# Replacements in a minibinder for a Listeria RNA-binding protein

The starting design is a 63-residue helical minibinder that rests its first and third helices against an RNA-binding protein from Listeria. All structures and binding outcomes here are computed predictions, with no measurements behind them.

Target sequence: MIKVKSIHWLDEDAREADVVLTDGEYNVVCFSHPCEFTLNGVYNEIIYCFDPFDIFKLNQAEYSMEKPNDNQELSILKGKLIDVTDSIIQIGEFRIDISEGDISQDIHEGDFVELKVHRIDTE

Starting binder: RRSEAYRRLEEIALKVFRAVRKGEPVTEELKEELEEARKKAKGYMMRKLHEQAVRAIRESEAQ

Predicted complex (target, then binder):
């Protein structure tokens, strides 16, 4: 179950917020606009990478969501491509759309990938 | 849903980022579209996105 762990308003008039979503194992900061989430609300949708890049196939199964440095906005994601047609990867309970990125045709369903992204968006 | 002004700025910024990563020049037309879209997309994250796109252009042209 994915829940809203915290909400940080970036611009209340524009209804821009960063929300932290958690499945209990992974936490991800997502941009939301317009943000209508409430603390501890359940999140049932996919999340969307804005402009993911450096997408490549891994040689082994690996799951992670990491920020290399605390004050950096870059995230490095590693997970399983579960839907090649819609370009969805899975990490924990998160289903993540990476379709805006350049995905090599030699990457197939079931493969593990690594990618970089500066912003992930809610539904 | 997300406003058209937001979607437009995001679309243009994505084109900029893709061109820079491919080593392709960012056209003057695309730069003009970026500035016009910034005027219409008012919000902290959209200003930040615009700044990131402008920085990407400047760094690509300095190389």

Helix 1 runs from the target's His33 past Phe50 to Asp51, while helix 3 makes backbone hydrogen bonds to the target's strand residues Asp11 and Glu16. Each candidate is compared with the parent, the best design so far.

## L14H

The binder's Leu14, in helix 1, lies against target Asp51. Is L14H likely to hurt the interaction?

No, it is predicted to help, and this becomes the parent. His14 hydrogen-bonds to Asp51 and also meets target Phe50 and Glu100, so the gain may come from broader contact. Binder Arg18 trades a hydrogen bond to the Glu100 backbone for a salt bridge with target Asp102.

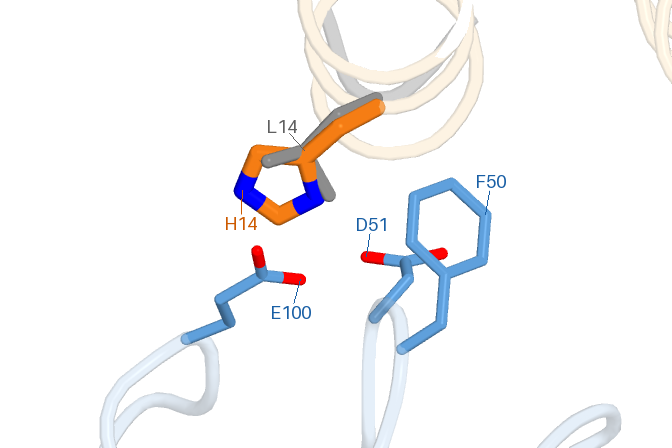
L14H, with the old side chain gray, the new one orange, and target Phe50, Asp51 and Glu100 blue. The close-ups each come from a single predicted structure, whose polar contacts are dashed; the text counts only contacts that most of the models share.

## F17W/R18Y

In helix 1, binder Phe17 touches target Asp51, and Arg18 pairs with target Asp102. Would you expect F17W/R18Y to destabilise the complex?

Yes, it is predicted to be much less stable. Trp17 adds contact with target Phe50, but Tyr18 finds no lasting partner, and binder Arg21 and Met46 leave target Phe53 and Phe31. Added bulk or lost charge could be responsible.

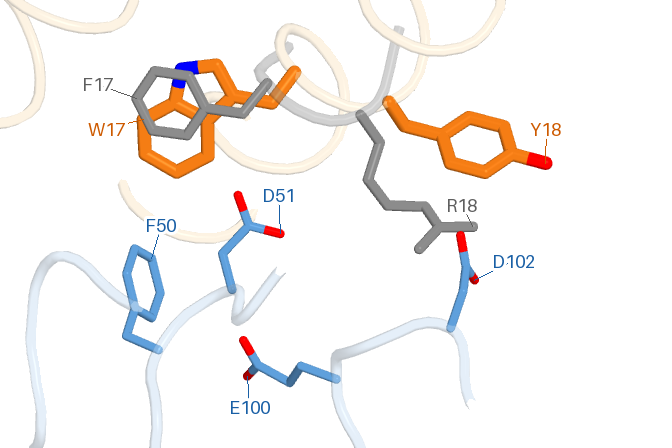
F17W/R18Y beside target Phe50, Asp51, Glu100 and Asp102.

## R2N/Y6Q/M45T

Binder Arg2 pairs with target Asp121, Tyr6 hydrogen-bonds to target Glu16, and Met45 rests on target Phe31 and Arg119. With R2N/Y6Q/M45T, does binding go down?

Yes, predicted binding drops sharply, and no reliable placement emerges. Removing a salt bridge and two packing side chains together probably costs too much support.

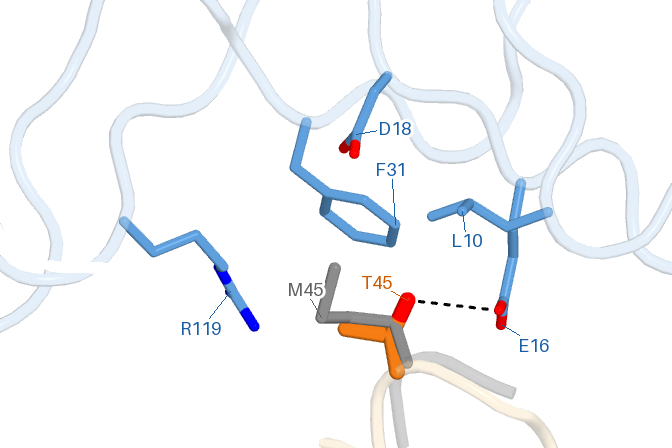
M45T among target Leu10, Glu16, Asp18, Phe31 and Arg119.

## R1S/F17Y/R18K

Binder Arg1 grazes target His33 and Pro34, while Phe17 and Arg18 meet target Asp51 and Asp102. How does R1S/F17Y/R18K affect affinity?

Predicted affinity decreases. Ser1 brushes Pro34, Tyr17 still touches Asp51 and Lys18 keeps the salt bridge, so the contacts leave the loss unexplained.

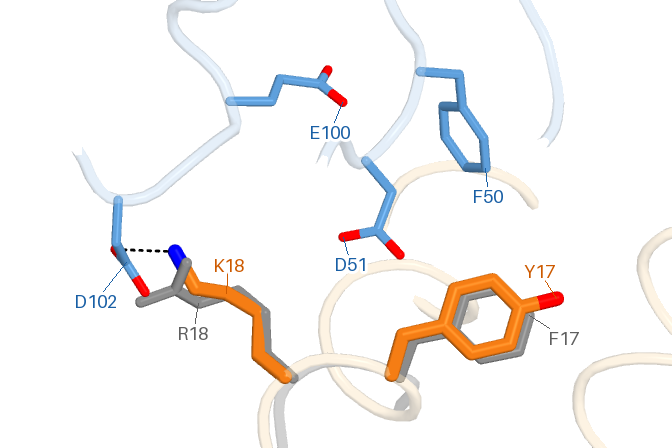
F17Y/R18K near target Phe50, Asp51, Glu100 and Asp102.

## R1S

At the binder's tip, Arg1 only skims target His33 and Pro34. Is the effect of R1S alone positive, negative or null?

About null, as modelled, and the parent stays. Ser1 skims Pro34, and binder Arg2 leaves target Phe31. This suggests that the previous loss came from F17Y, R18K or both.

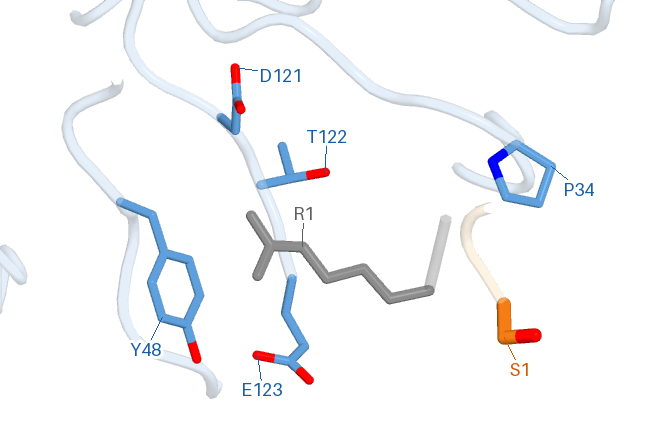
R1S with target Pro34, Tyr48 and Asp121.

## R1S/G43S

Binder Gly43, in the loop before helix 3, lightly touches target Asp11, Ala14 and Glu16, much as Arg1 does target His33 and Pro34. Is R1S/G43S likely to hurt the interaction?

No, it is predicted to stay about the same, and neither replacement is kept. Ser43 hydrogen-bonds to Glu16, but binder Arg2, Tyr6 and His14 each lose some packing, perhaps cancelling the benefit.

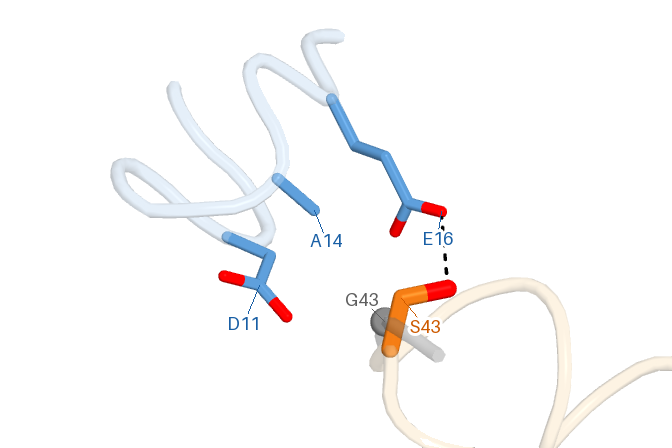
G43S beside target Asp11, Ala14 and Glu16.

## H14E/F17K/Y44R

Binder His14 and Phe17 both meet target Asp51, and Tyr44 in helix 3 lies on target Leu10. Would H14E/F17K/Y44R destabilise the complex?

Yes, severe destabilisation is predicted, with the binder's position uncertain. Glu14 would face acidic target residues, and arginine may replace the ring on Leu10 poorly, though neither effect is isolated.

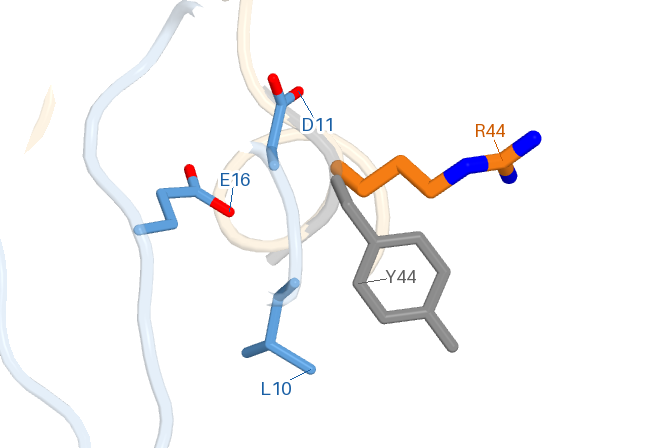
Y44R overlaid on the parent's pose, with target Leu10, Asp11 and Glu16.

## Y6Q/F17M/G43R

Binder Tyr6 contacts target Glu16 and His33, Phe17 touches target Asp51, and Gly43 sits near Glu16. If Y6Q/F17M/G43R goes in, does binding go down?

Yes, computed binding falls steeply, leaving no dependable contacts to read. The loss of both rings or crowding at position 43 may be the cause.

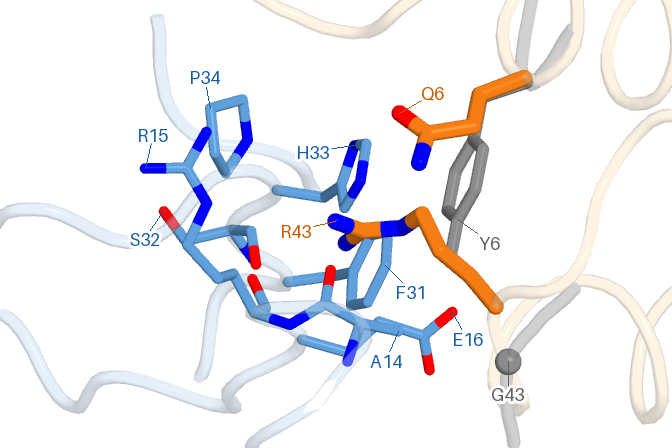
Y6Q/G43R on the parent's pose, with target Ala14, Arg15, Glu16, Phe31 and His33.

## R18V/G43K/K48H

Binder Arg18 and Lys48 form salt bridges with target Asp102 and Glu73, while Gly43 grazes target Asp11, Ala14 and Glu16. What does R18V/G43K/K48H do to affinity?

Predicted affinity decreases greatly, and the binder cannot be placed with confidence. Both salt bridges are probably forfeited, and lysine may be too long for the loop position.

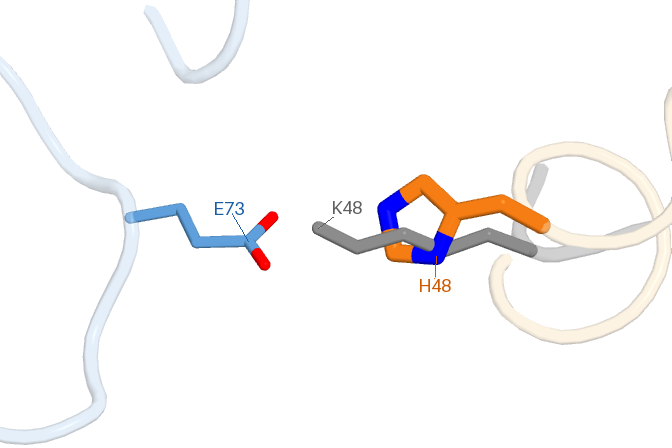
K48H superimposed on the parent's pose, facing target Glu73.

## R38K/G43T

Binder Arg38, in helix 2, has no lasting target contact, and Gly43 just reaches target Asp11, Ala14 and Glu16. Is the effect of R38K/G43T positive, negative or null?

Positive, by prediction, and both replacements pass into the new parent. Thr43 hydrogen-bonds to Glu16 and nestles against target Ala14 and Glu16, while Lys38 stays clear. Threonine's methyl group plausibly supplies packing that serine lacks, although G43T is not tested alone.

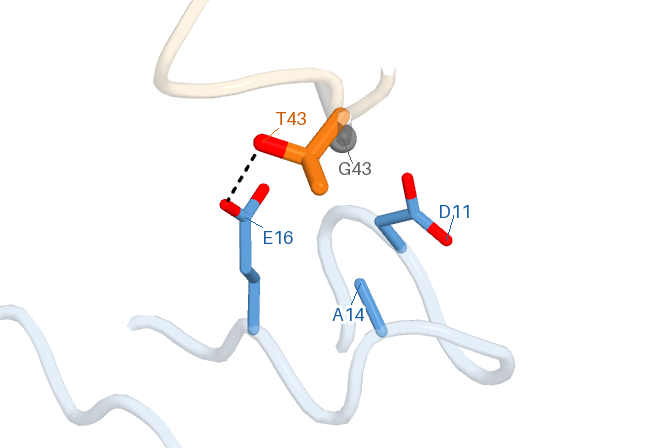
G43T next to target Asp11, Ala14 and Glu16.

## V54A

Binder Val54, in helix 3, makes no persistent contact with the target. Is V54A likely to hurt the interaction?

No, the modelled interaction hardly changes, and the parent is retained. Ala54 also lies outside the interface, which probably explains the tolerance.

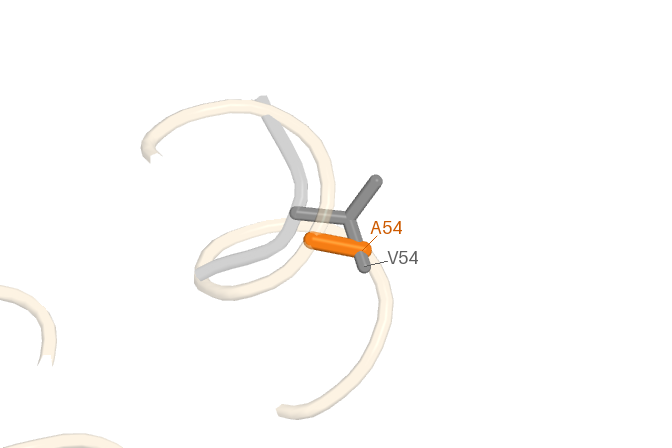
V54A, with no target residue near enough to draw.

## R2K/E10R

Binder Arg2 pairs with target Asp121, while Glu10 in helix 1 pairs with target Arg119 and touches Phe50. Would you expect R2K/E10R to destabilise the complex?

Yes, a large loss of stability is predicted. Lys2 rests on target His33 and Arg10 pairs with target Glu100, but both original salt bridges disappear, as does binder Tyr6's hydrogen bond. The new pairing apparently cannot compensate.

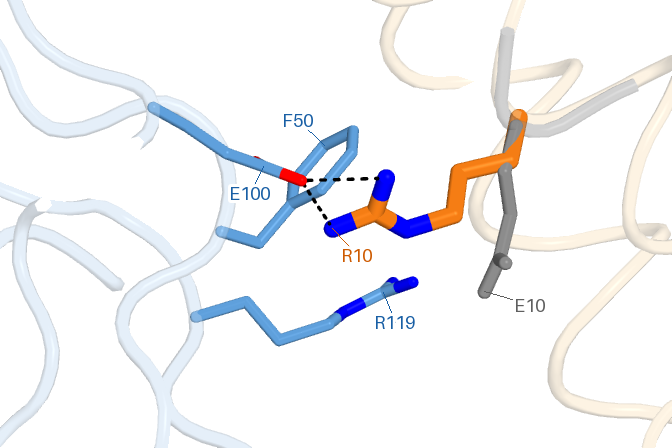
E10R among target Phe50, Glu100 and Arg119.

## Y6W/E10G/L49Q

Binder Tyr6 meets target Glu16 and His33. Binder Glu10 and Leu49 share target Phe50, and Glu10 also pairs with Arg119. Does binding go down with Y6W/E10G/L49Q?

Yes, predicted binding drops a long way. Trp6 lies on target Phe31 and His33, and Gln49 still meets Phe50, but Gly10 cannot form the salt bridge. That loss is a plausible cause, along with glycine's tendency to loosen helices.

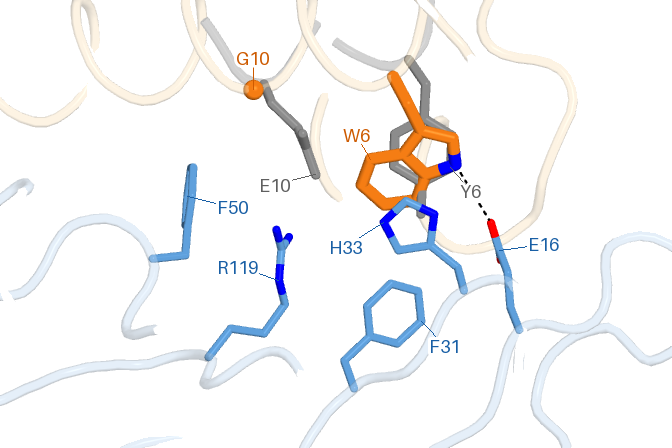
Y6W/E10G with target Glu16, Phe31, His33, Phe50 and Arg119.

## L49V

Binder Leu49, in helix 3, leans on target Phe50. What effect does L49V have on affinity?

No discernible effect is predicted, and the parent keeps leucine. The shorter Val49 gives up Phe50 and only brushes target Arg119, suggesting that this packing contributes little.

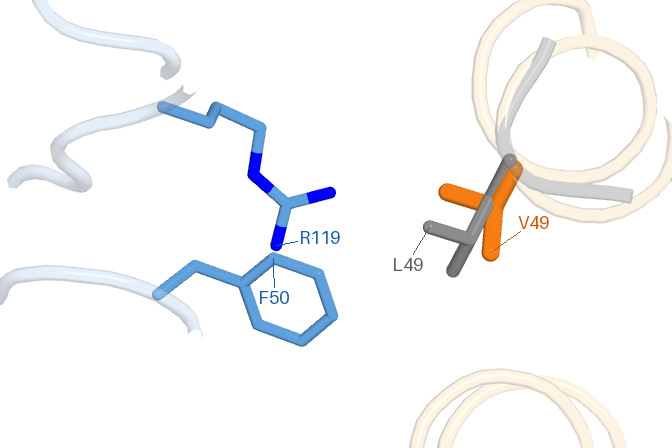
L49V near target Phe50 and Arg119.

## E10W

Binder Glu10 lies against target Phe50 and pairs with target Arg119. Is the effect of E10W positive, negative or null?

Strongly negative, as computed, with no trustworthy bound arrangement. This lone replacement shows that position 10 is sensitive, probably because tryptophan removes the charge facing Arg119, adds too much bulk, or both.

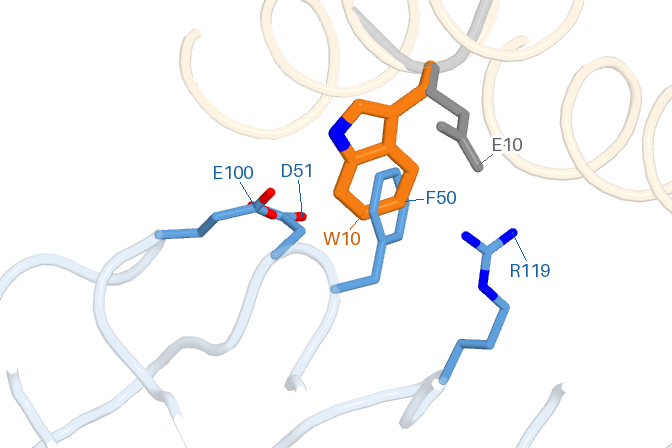
E10W overlaid on the parent's pose, with target Phe50, Asp51, Glu100 and Arg119.

## R21V/M45Q/Q52I

Binder Arg21 pairs with target Asp51 and touches Phe53, Met45 covers target Phe31 and Arg119, and Gln52 grazes target Glu73. Is R21V/M45Q/Q52I likely to hurt the interaction?

Yes, it is predicted to hurt badly, and the binder's placement becomes uncertain. Losing the salt bridge and putting a polar amide against Phe31 could each contribute.

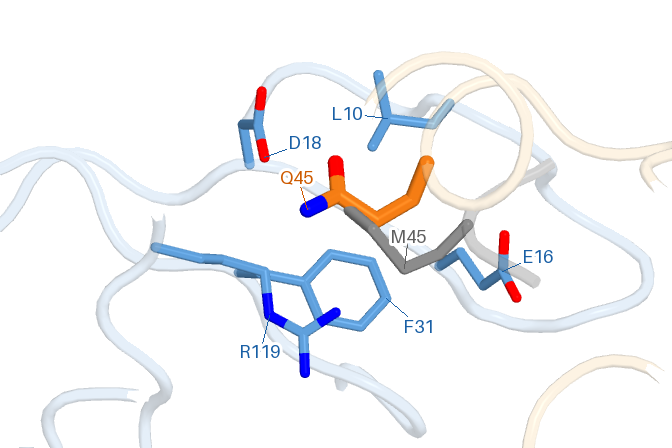
M45Q among target Leu10, Glu16, Asp18, Phe31 and Arg119.

## Y6F/H14L/T43S

Binder Tyr6 and Thr43 hydrogen-bond to target Glu16, as His14 does to target Asp51. Would Y6F/H14L/T43S destabilise the complex?

No, predicted stability stays about level, and the parent is unchanged. Phe6 lies on target Phe31 and His33, Leu14 meets target Phe50 and Asp51, and Ser43 keeps the hydrogen bond without threonine's packing. Gains and losses may offset each other.

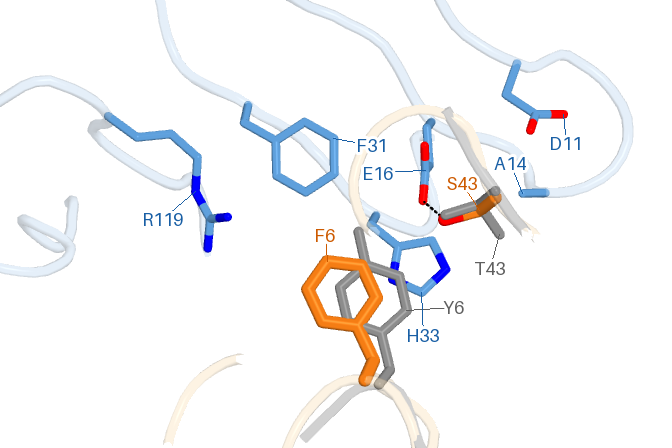
Y6F/T43S with target Asp11, Ala14, Glu16, Phe31 and His33.

## Y6F/H14A/K40H

Binder Tyr6 contacts target Glu16 and His33, His14 hydrogen-bonds to target Asp51, and Lys40 in helix 2 has no regular target partner. With Y6F/H14A/K40H, does binding go down?

No, predicted binding goes up, and all three are kept. Phe6 rests on target Phe31 and His33, binder Ala14 fits against target Phe50 and Asp51, and His40 stays clear. The old hydrogen bonds at positions 6 and 14 go, along with binder Arg18's salt bridge. Snugger nonpolar packing may outweigh them, but no single replacement can take the credit.

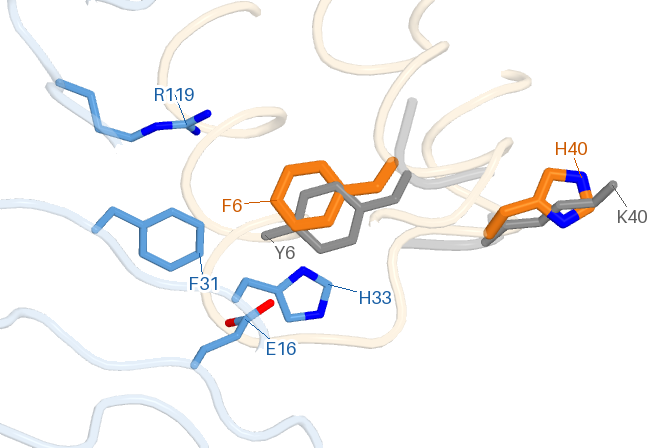
Y6F/K40H, shown with target Glu16, Phe31, His33 and Arg119.

## Y6F/L14A/R38K/K40H/G43T

The best design overall carries these five replacements. It is predicted to bind far better than the start, and its interface is modelled with confidence.

Final binder: RRSEAFRRLEEIAAKVFRAVRKGEPVTEELKEELEEAKKHAKTYMMRKLHEQAVRAIRESEAQ

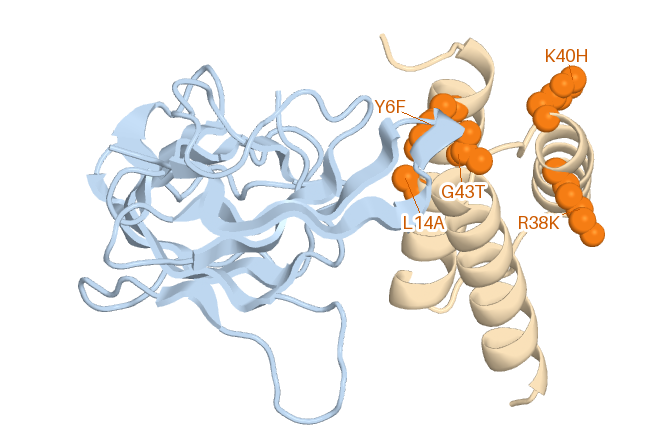
The final complex, with the target pale blue, the binder pale orange and the side chains that differ from the start as orange spheres.

## What does this target want from a binder?

The predictions favor matched charges around nonpolar packing. Binder Glu10 pairs with target Arg119, and every candidate that replaces it fares much worse. Binder Arg2, Arg21 and Lys48 offer positive charges to target Asp121, Asp51 and Glu73. Binder Tyr44 and Met45 cover target Leu10 and Phe31 and make backbone hydrogen bonds. These five look worth keeping, though they are only ever replaced alongside other residues.

The favored combination also has phenylalanine at binder position 6 against target Phe31 and His33, a small alanine at 14 against target Phe50 and Asp51, and threonine at 43 to hydrogen-bond with target Glu16. Histidine at 14 also outperforms leucine. Binder positions 1, 49 and 54 tolerate serine, valine and alanine respectively.

The predictions argue most directly against losing the acid at position 10. On evidence from combined replacements, they also disfavor glutamine at 6, an acid at 14, changes at 17 and 18, long basic side chains at 43 and polar ones at 45.